# A nanobody against RNA polymerase subunit omega

The omega subunit of DNA-directed RNA polymerase from Nautilia profundicola posed a mixed chemical problem. Its site spread over helices and loops, with acidic and basic side chains lying among hydrophobic ones, so a binder had to accommodate both charge and nonpolar surface. All structures and binding effects here came from prediction, not laboratory measurement.

Target sequence: MRIEQINARALEKVNYDRYLLSQAIAKRVNELINGAKPLIELPKPNMQLTEIATLEIAEGLVKVKEV

Starting nanobody (VHH): QVQLVESGGGLVQAGGSLRLSCAVSGRTSSVNFVGWFRQAPGKEREFVAGIRLLIGRTYVADSAKGRFTISRDNAKNSVYLQMDSLKPEDTALYYCAAMKTGPVSELRRPDAYDYWGQGTQVTVSS

Co-folded model of the target and the binder:
């Protein structure tokens, strides 16, 4: 799966609101930095935290709500 | 508002093969994971295999590894379970089920799935 497809799906999950997506990724990255475990088995080695967060959002594993 | 319809069940001799299909309709964009479960008479529903629709990652129960293969066709909104080297103990009612979410910790739990099909009978004769 190419990163472009994952990004497109993640954007779809936030109803194409790029600001909301950026906020959701940042929040999830912070959780991962602070020790949260990925909610999905990672499809490849050496994924950056933003890639993990974006994938989790694309898979519908992270609730995304406006602040 | 997601419907699942299984097909492909039937009677087959031990050592034979069957291919089950699960057609997903309705609000298909809300579904991220599809799993197959089976239930033999007098037993609890057990996870057989599952697939993430976006990335295609597959999960197969130990009892089915090496014999069953799960796949998807996103253009047809369908998931397939190829069952090879069938044994009489594989006899069961096979269900497809779908999750809106699919955290890795919940994939084997029937009560974590949001939508269920009616089931298709697989009978393996000795």

Residues are numbered sequentially along each chain, not by an antibody scheme. Each mutant was made from the working design, the best so far, and compared with it.

## 1. V31F+Y59F

The V31F+Y59F mutant was predicted to engage the target about as strongly as the starting design, which was retained. Val31 in CDR1 had grazed the target's Arg9, and Tyr59 in CDR2 had rested against its Glu41. The mutant's pose was uncertain, so the phenylalanines' contacts could not be read.

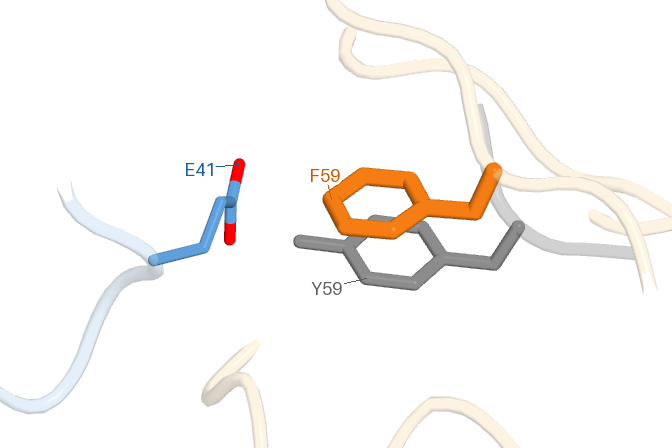
Y59F near Glu41, with the old side chain gray, the new one orange and the target's residues blue. Only one of the repeated predictions is pictured each time, with dashes for its possible hydrogen bonds; a bond that most other predictions lack is treated as absent in the text.

## 2. R57K

With R57K in CDR2, predicted binding was about as tight as before. Arg57 had formed a salt bridge with the target's Glu41, which the shorter lysine only brushed, and binder Leu54 lost contact with target Met1. That bridge appeared dispensable. The mutation was not kept.

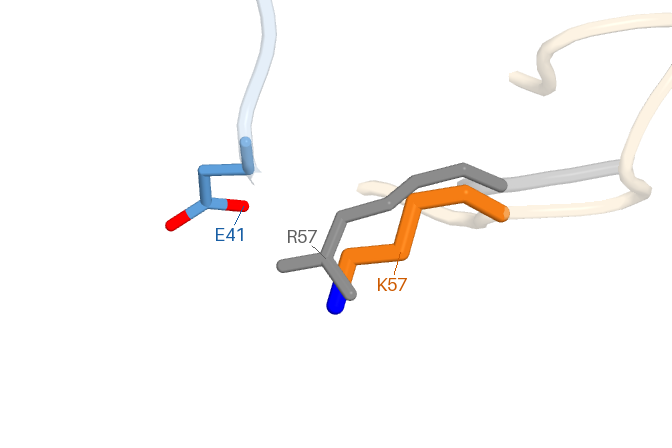
R57K beside the target's Glu41.

## 3. I55T+R57H+T101S

For I55T+R57H+T101S, the modelled interface bound better, and this became the working design. In CDR2, Thr55 kept the target's Met1 but lost its Pro43, while His57 lay against its Glu41 without a salt bridge. In CDR3, Ser101 shifted from target Gly60 to Leu61. Binder Leu54 lost target Met1. These contacts did not explain the gain, and no single mutation could be credited.

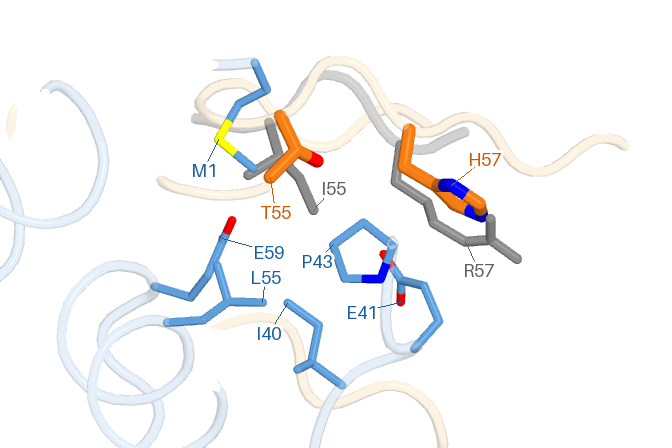
I55T and R57H among target Met1, Glu41 and Pro43.

## 4. N32A

In the N32A mutant, the predicted interaction was roughly preserved. Asn32 in CDR1 had hydrogen-bonded to the target's Arg9 and Glu59 backbone, whereas alanine hardly reached Glu59. Binder Ser101 gained a hydrogen bond to the target's Gly60 backbone, perhaps compensating. The working design stayed unchanged.

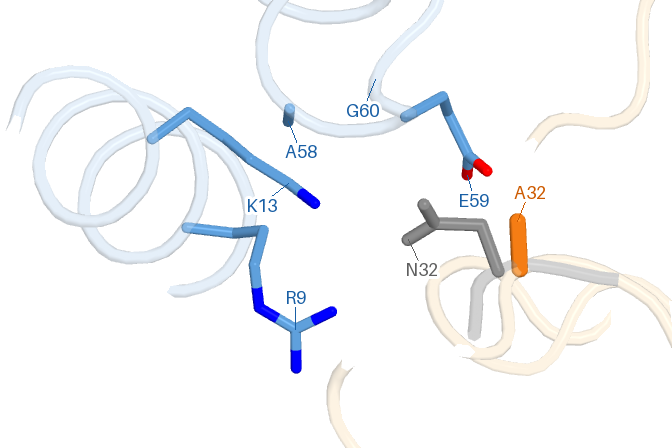
N32A near target Arg9, Lys13 and Glu59.

## 5. N32F

The N32F mutant was predicted to engage the target far less strongly and was discarded. No reliable pose emerged. Since alanine had been tolerated, the likely problem was fitting a ring beside the target's Glu59, rather than losing the asparagine's hydrogen bonds.

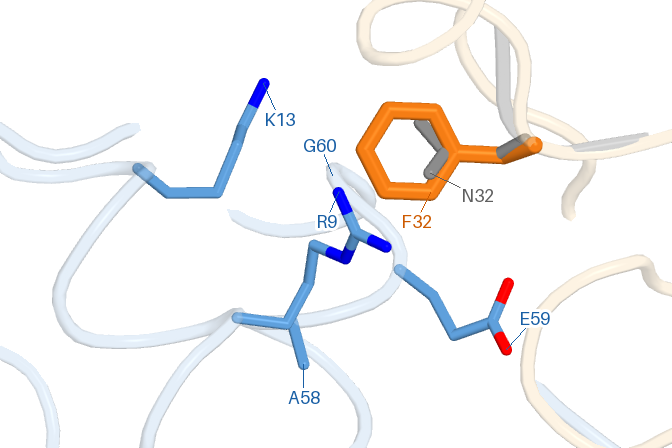
N32F near target Arg9, Glu59 and Gly60.

## 6. L54R

With L54R in CDR2, predicted binding was much looser, and the mutation was dropped. Leu54 had packed against the target's Arg9 and Glu59. The mutant could not be placed with confidence, but a long, positive side chain plausibly suited a snug spot beside Arg9 poorly.

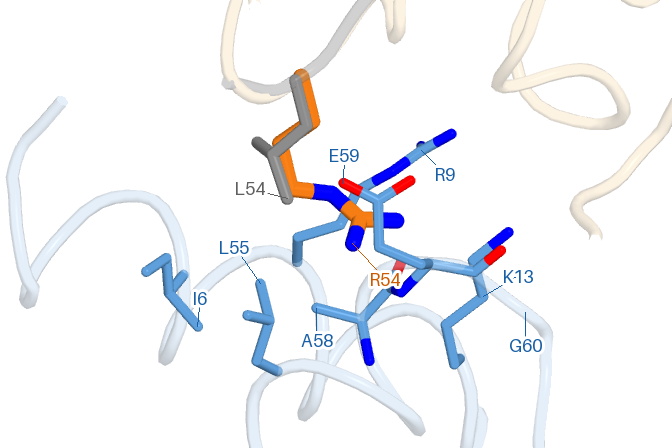
L54R, laid onto the earlier design's pose, near target Ile6, Arg9 and Glu59.

## 7. R52F+L54I+Y59F

For R52F+L54I+Y59F, all in CDR2, the modelled interface bound far worse, and the mutant was set aside. Arg52 had formed salt bridges with the target's Glu41 and Glu59, and Tyr59 had hydrogen-bonded to that Glu41. Phenylalanine could do neither. With the pose unresolved and Leu54 also replaced, the cause could not be isolated.

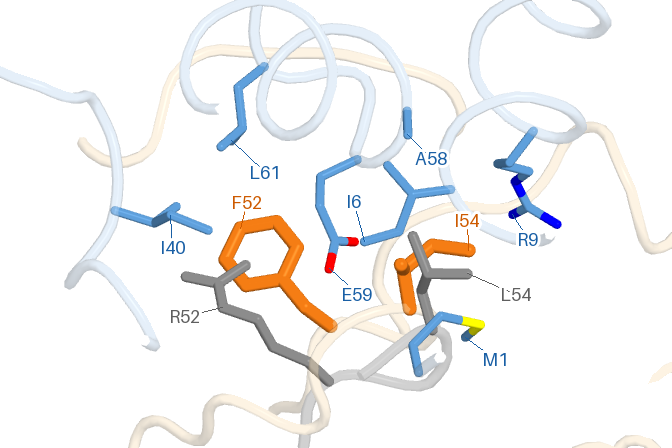
L54I and R52F among target Ile6, Arg9, Ile40 and Glu59.

## 8. L54Y+H57A+G102W

In the L54Y+H57A+G102W mutant, the predicted interaction was greatly weakened, so it was not kept. Large rings replaced CDR2's Leu54, beside target Arg9, and CDR3's Gly102, which had skimmed target Leu61. Alanine removed the histidine ring lying against target Glu41. Crowding was plausible, though no dependable pose showed it.

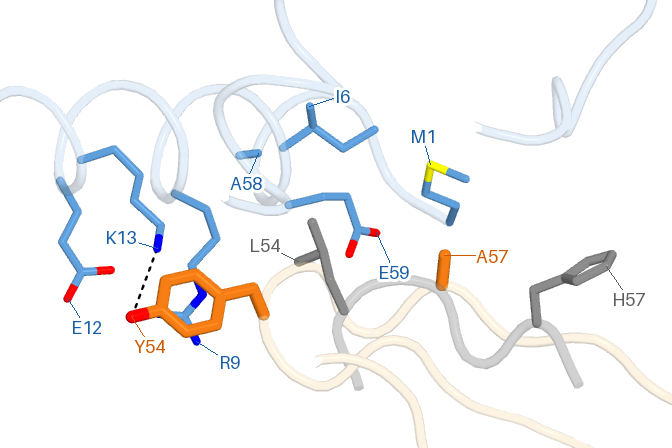
L54Y and H57A, with target Met1, Ile6, Arg9 and Glu59.

## 9. S29D

The S29D mutant was expected to engage the target about as strongly as the working design, which remained in place. This CDR1 position hydrogen-bonded to the target's Arg9 through its backbone, as either serine or aspartate. The new negative charge formed no salt bridge.

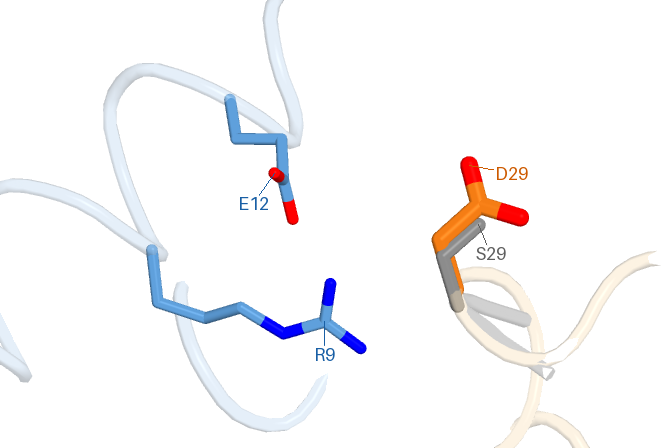
S29D beside target Arg9 and Glu12.

## 10. R52G+L54Q+Y59N

With R52G+L54Q+Y59N, predicted binding was far looser, and the mutant was dropped. CDR2 lost the arginine bridging the target's Glu41 and Glu59, the leucine against its Arg9 and the tyrosine bonded to its Glu41. Any of these could have mattered, and the new pose was unreliable.

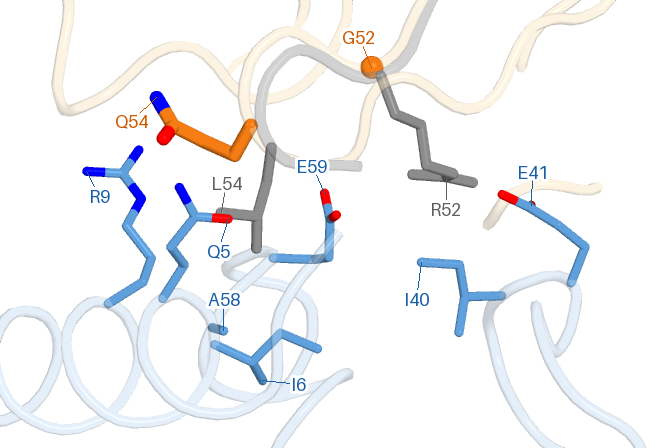
L54Q and R52G, laid onto the earlier design's pose, near target Arg9, Glu41 and Glu59.

## 11. N32T+H57R+V104E

For N32T+H57R+V104E, the modelled interface bound worse, and none of the mutations was kept. Threonine replaced the hydrogen-bonding Asn32, and arginine returned beside target Glu41. Val104 in CDR3 had packed against target Ile40 and bonded to the Leu39 backbone. Glutamate there may have clashed in charge with target Glu41, but no trustworthy pose supported this.

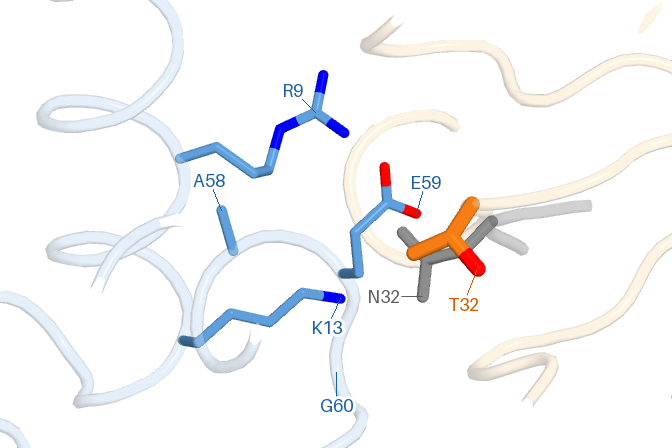
N32T near target Arg9, Lys13 and Glu59.

## 12. S29I+N32V

In the S29I+N32V mutant, the predicted interaction was strengthened, making it the working design. Ile29 kept the backbone hydrogen bond and added packing against the target's helical Ala8, Arg9 and Glu12. Val32 gave up the asparagine's hydrogen bonds but still touched target Glu59.

Elsewhere in CDR1, Arg27 gained a salt bridge to target Glu12, and the Ser30 backbone bonded to target Lys13. Binder Leu54 lost target Glu59, and binder Val104 lost its hold on target Leu39 and Ile40. A closer CDR1 fit apparently outweighed these losses, though the two mutations' shares were unknown.

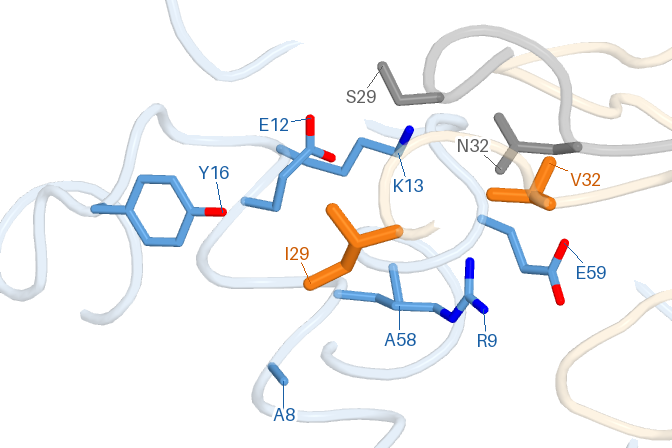
N32V and S29I along target Ala8, Arg9, Glu12 and Glu59.

## 13. L54I

The L54I mutant was predicted to engage the target more strongly and was carried forward. Leu54 had touched the target's Gln5, Ile6 and Arg9. Isoleucine left Gln5, kept the other two and added Met1, Ala58 and Glu59, so its earlier branching seemed to fit this pocket better. This suggested that mutant 7 had suffered from its other mutations, although its background also differed.

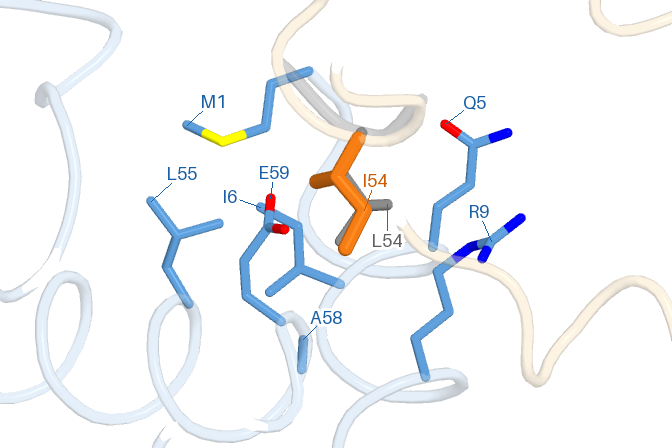
L54I among target Met1, Ile6, Arg9, Ala58 and Glu59.

## 14. K100N+V104I

With K100N+V104I in CDR3, predicted binding was essentially unchanged, and the pair was not adopted. Position 100 bonded to the target's Lys13 through its backbone with either side chain. Ile104 packed against target Ile40 and Glu41, improving on valine's light touch, but binder Ile29 lost its packing on target Arg9.

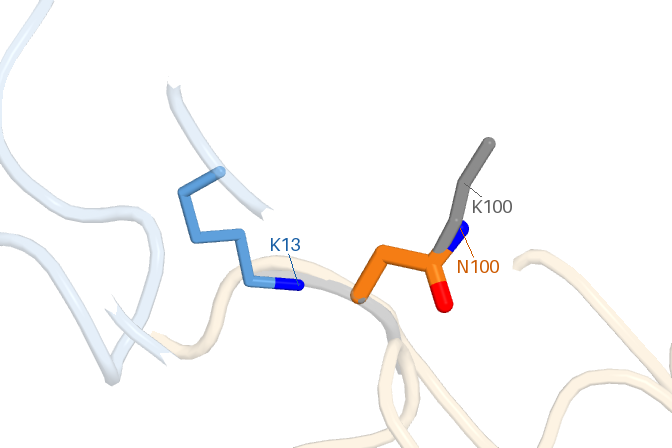
K100N beside the target's Lys13.

## 15. Y59D+P103V

For Y59D+P103V, the modelled interface bound much worse, and the mutant was discarded. Aspartate put a negative charge where Tyr59 had hydrogen-bonded to the target's Glu41. Valine replaced CDR3's rigid Pro103, which had rested on target Leu61. Repulsion or a looser loop could have been responsible; the pose was too uncertain to tell.

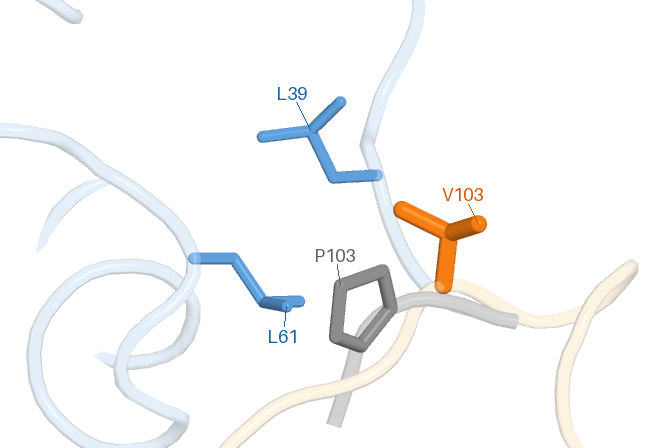
P103V near target Leu39 and Leu61.

## 16. V32I

In the V32I mutant, the predicted interaction was sharply weakened, so valine stayed. Isoleucine still touched the target's Glu59, but binder Arg27 lost its packing on target Glu12, and Arg52 and Tyr59 lost their salt bridge and hydrogen bond to target Glu41. One extra carbon apparently shifted the binder, consistent with the size limit suggested by phenylalanine.

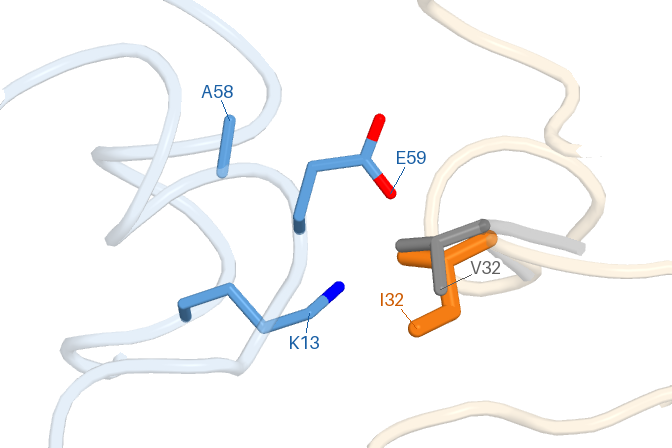
V32I near target Lys13, Ala58 and Glu59.

## 17. I29V+R52S

The I29V+R52S mutant was predicted to engage the target far less strongly and was not kept. Valine shortened the side chain lying along the target's Ala8, Arg9 and Glu12, and serine removed the charge bridging its Glu41 and Glu59. No credible pose resulted. The lost charge was the likelier cause, but it was not tested alone.

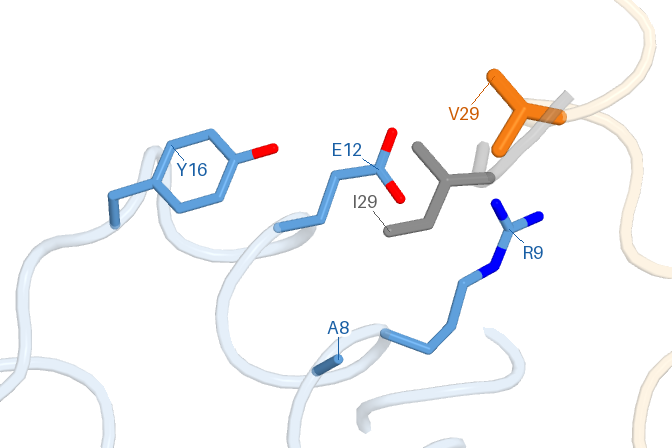
I29V near target Ala8, Arg9 and Glu12.

## What the predictions favored

The best design was mutant 13, carrying S29I+N32V+L54I+I55T+R57H+T101S. It had a confidently modelled interface and was predicted to bind far better than the start.

Final sequence: QVQLVESGGGLVQAGGSLRLSCAVSGRTISVVFVGWFRQAPGKEREFVAGIRLITGHTYVADSAKGRFTISRDNAKNSVYLQMDSLKPEDTALYYCAAMKSGPVSELRRPDAYDYWGQGTQVTVSS

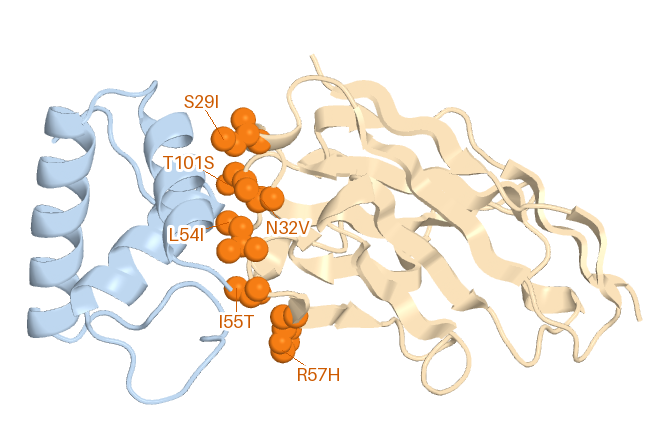
The final complex, with the target pale blue, the binder pale orange and side chains differing from the start as orange spheres.

The predictions favored branched hydrophobic side chains against the target's helices: binder Ile54 among Met1, Ile6, Arg9, Ala58 and Glu59, and Ile29 along Ala8, Arg9 and Glu12. Binder position 32 suited a small residue, with valine the one retained.

The target's glutamates were met by binder Arg27 at Glu12, Arg52 at Glu41 and Glu59, and Tyr59 at Glu41. Every mutant lacking Arg52 had much weaker predicted binding, though each carried other mutations, while a salt bridge from position 57 appeared unnecessary. The target's Arg9 and Lys13 bonded to the binder's backbone, and binder Ser101 and Pro103 covered its Gly60 and Leu61.

The clearest things to avoid in the binder were isoleucine or phenylalanine at 32 and arginine at 54. On weaker evidence from combined mutations, the predictions also disfavored removing Arg52 or placing acidic residues near the target's Glu41.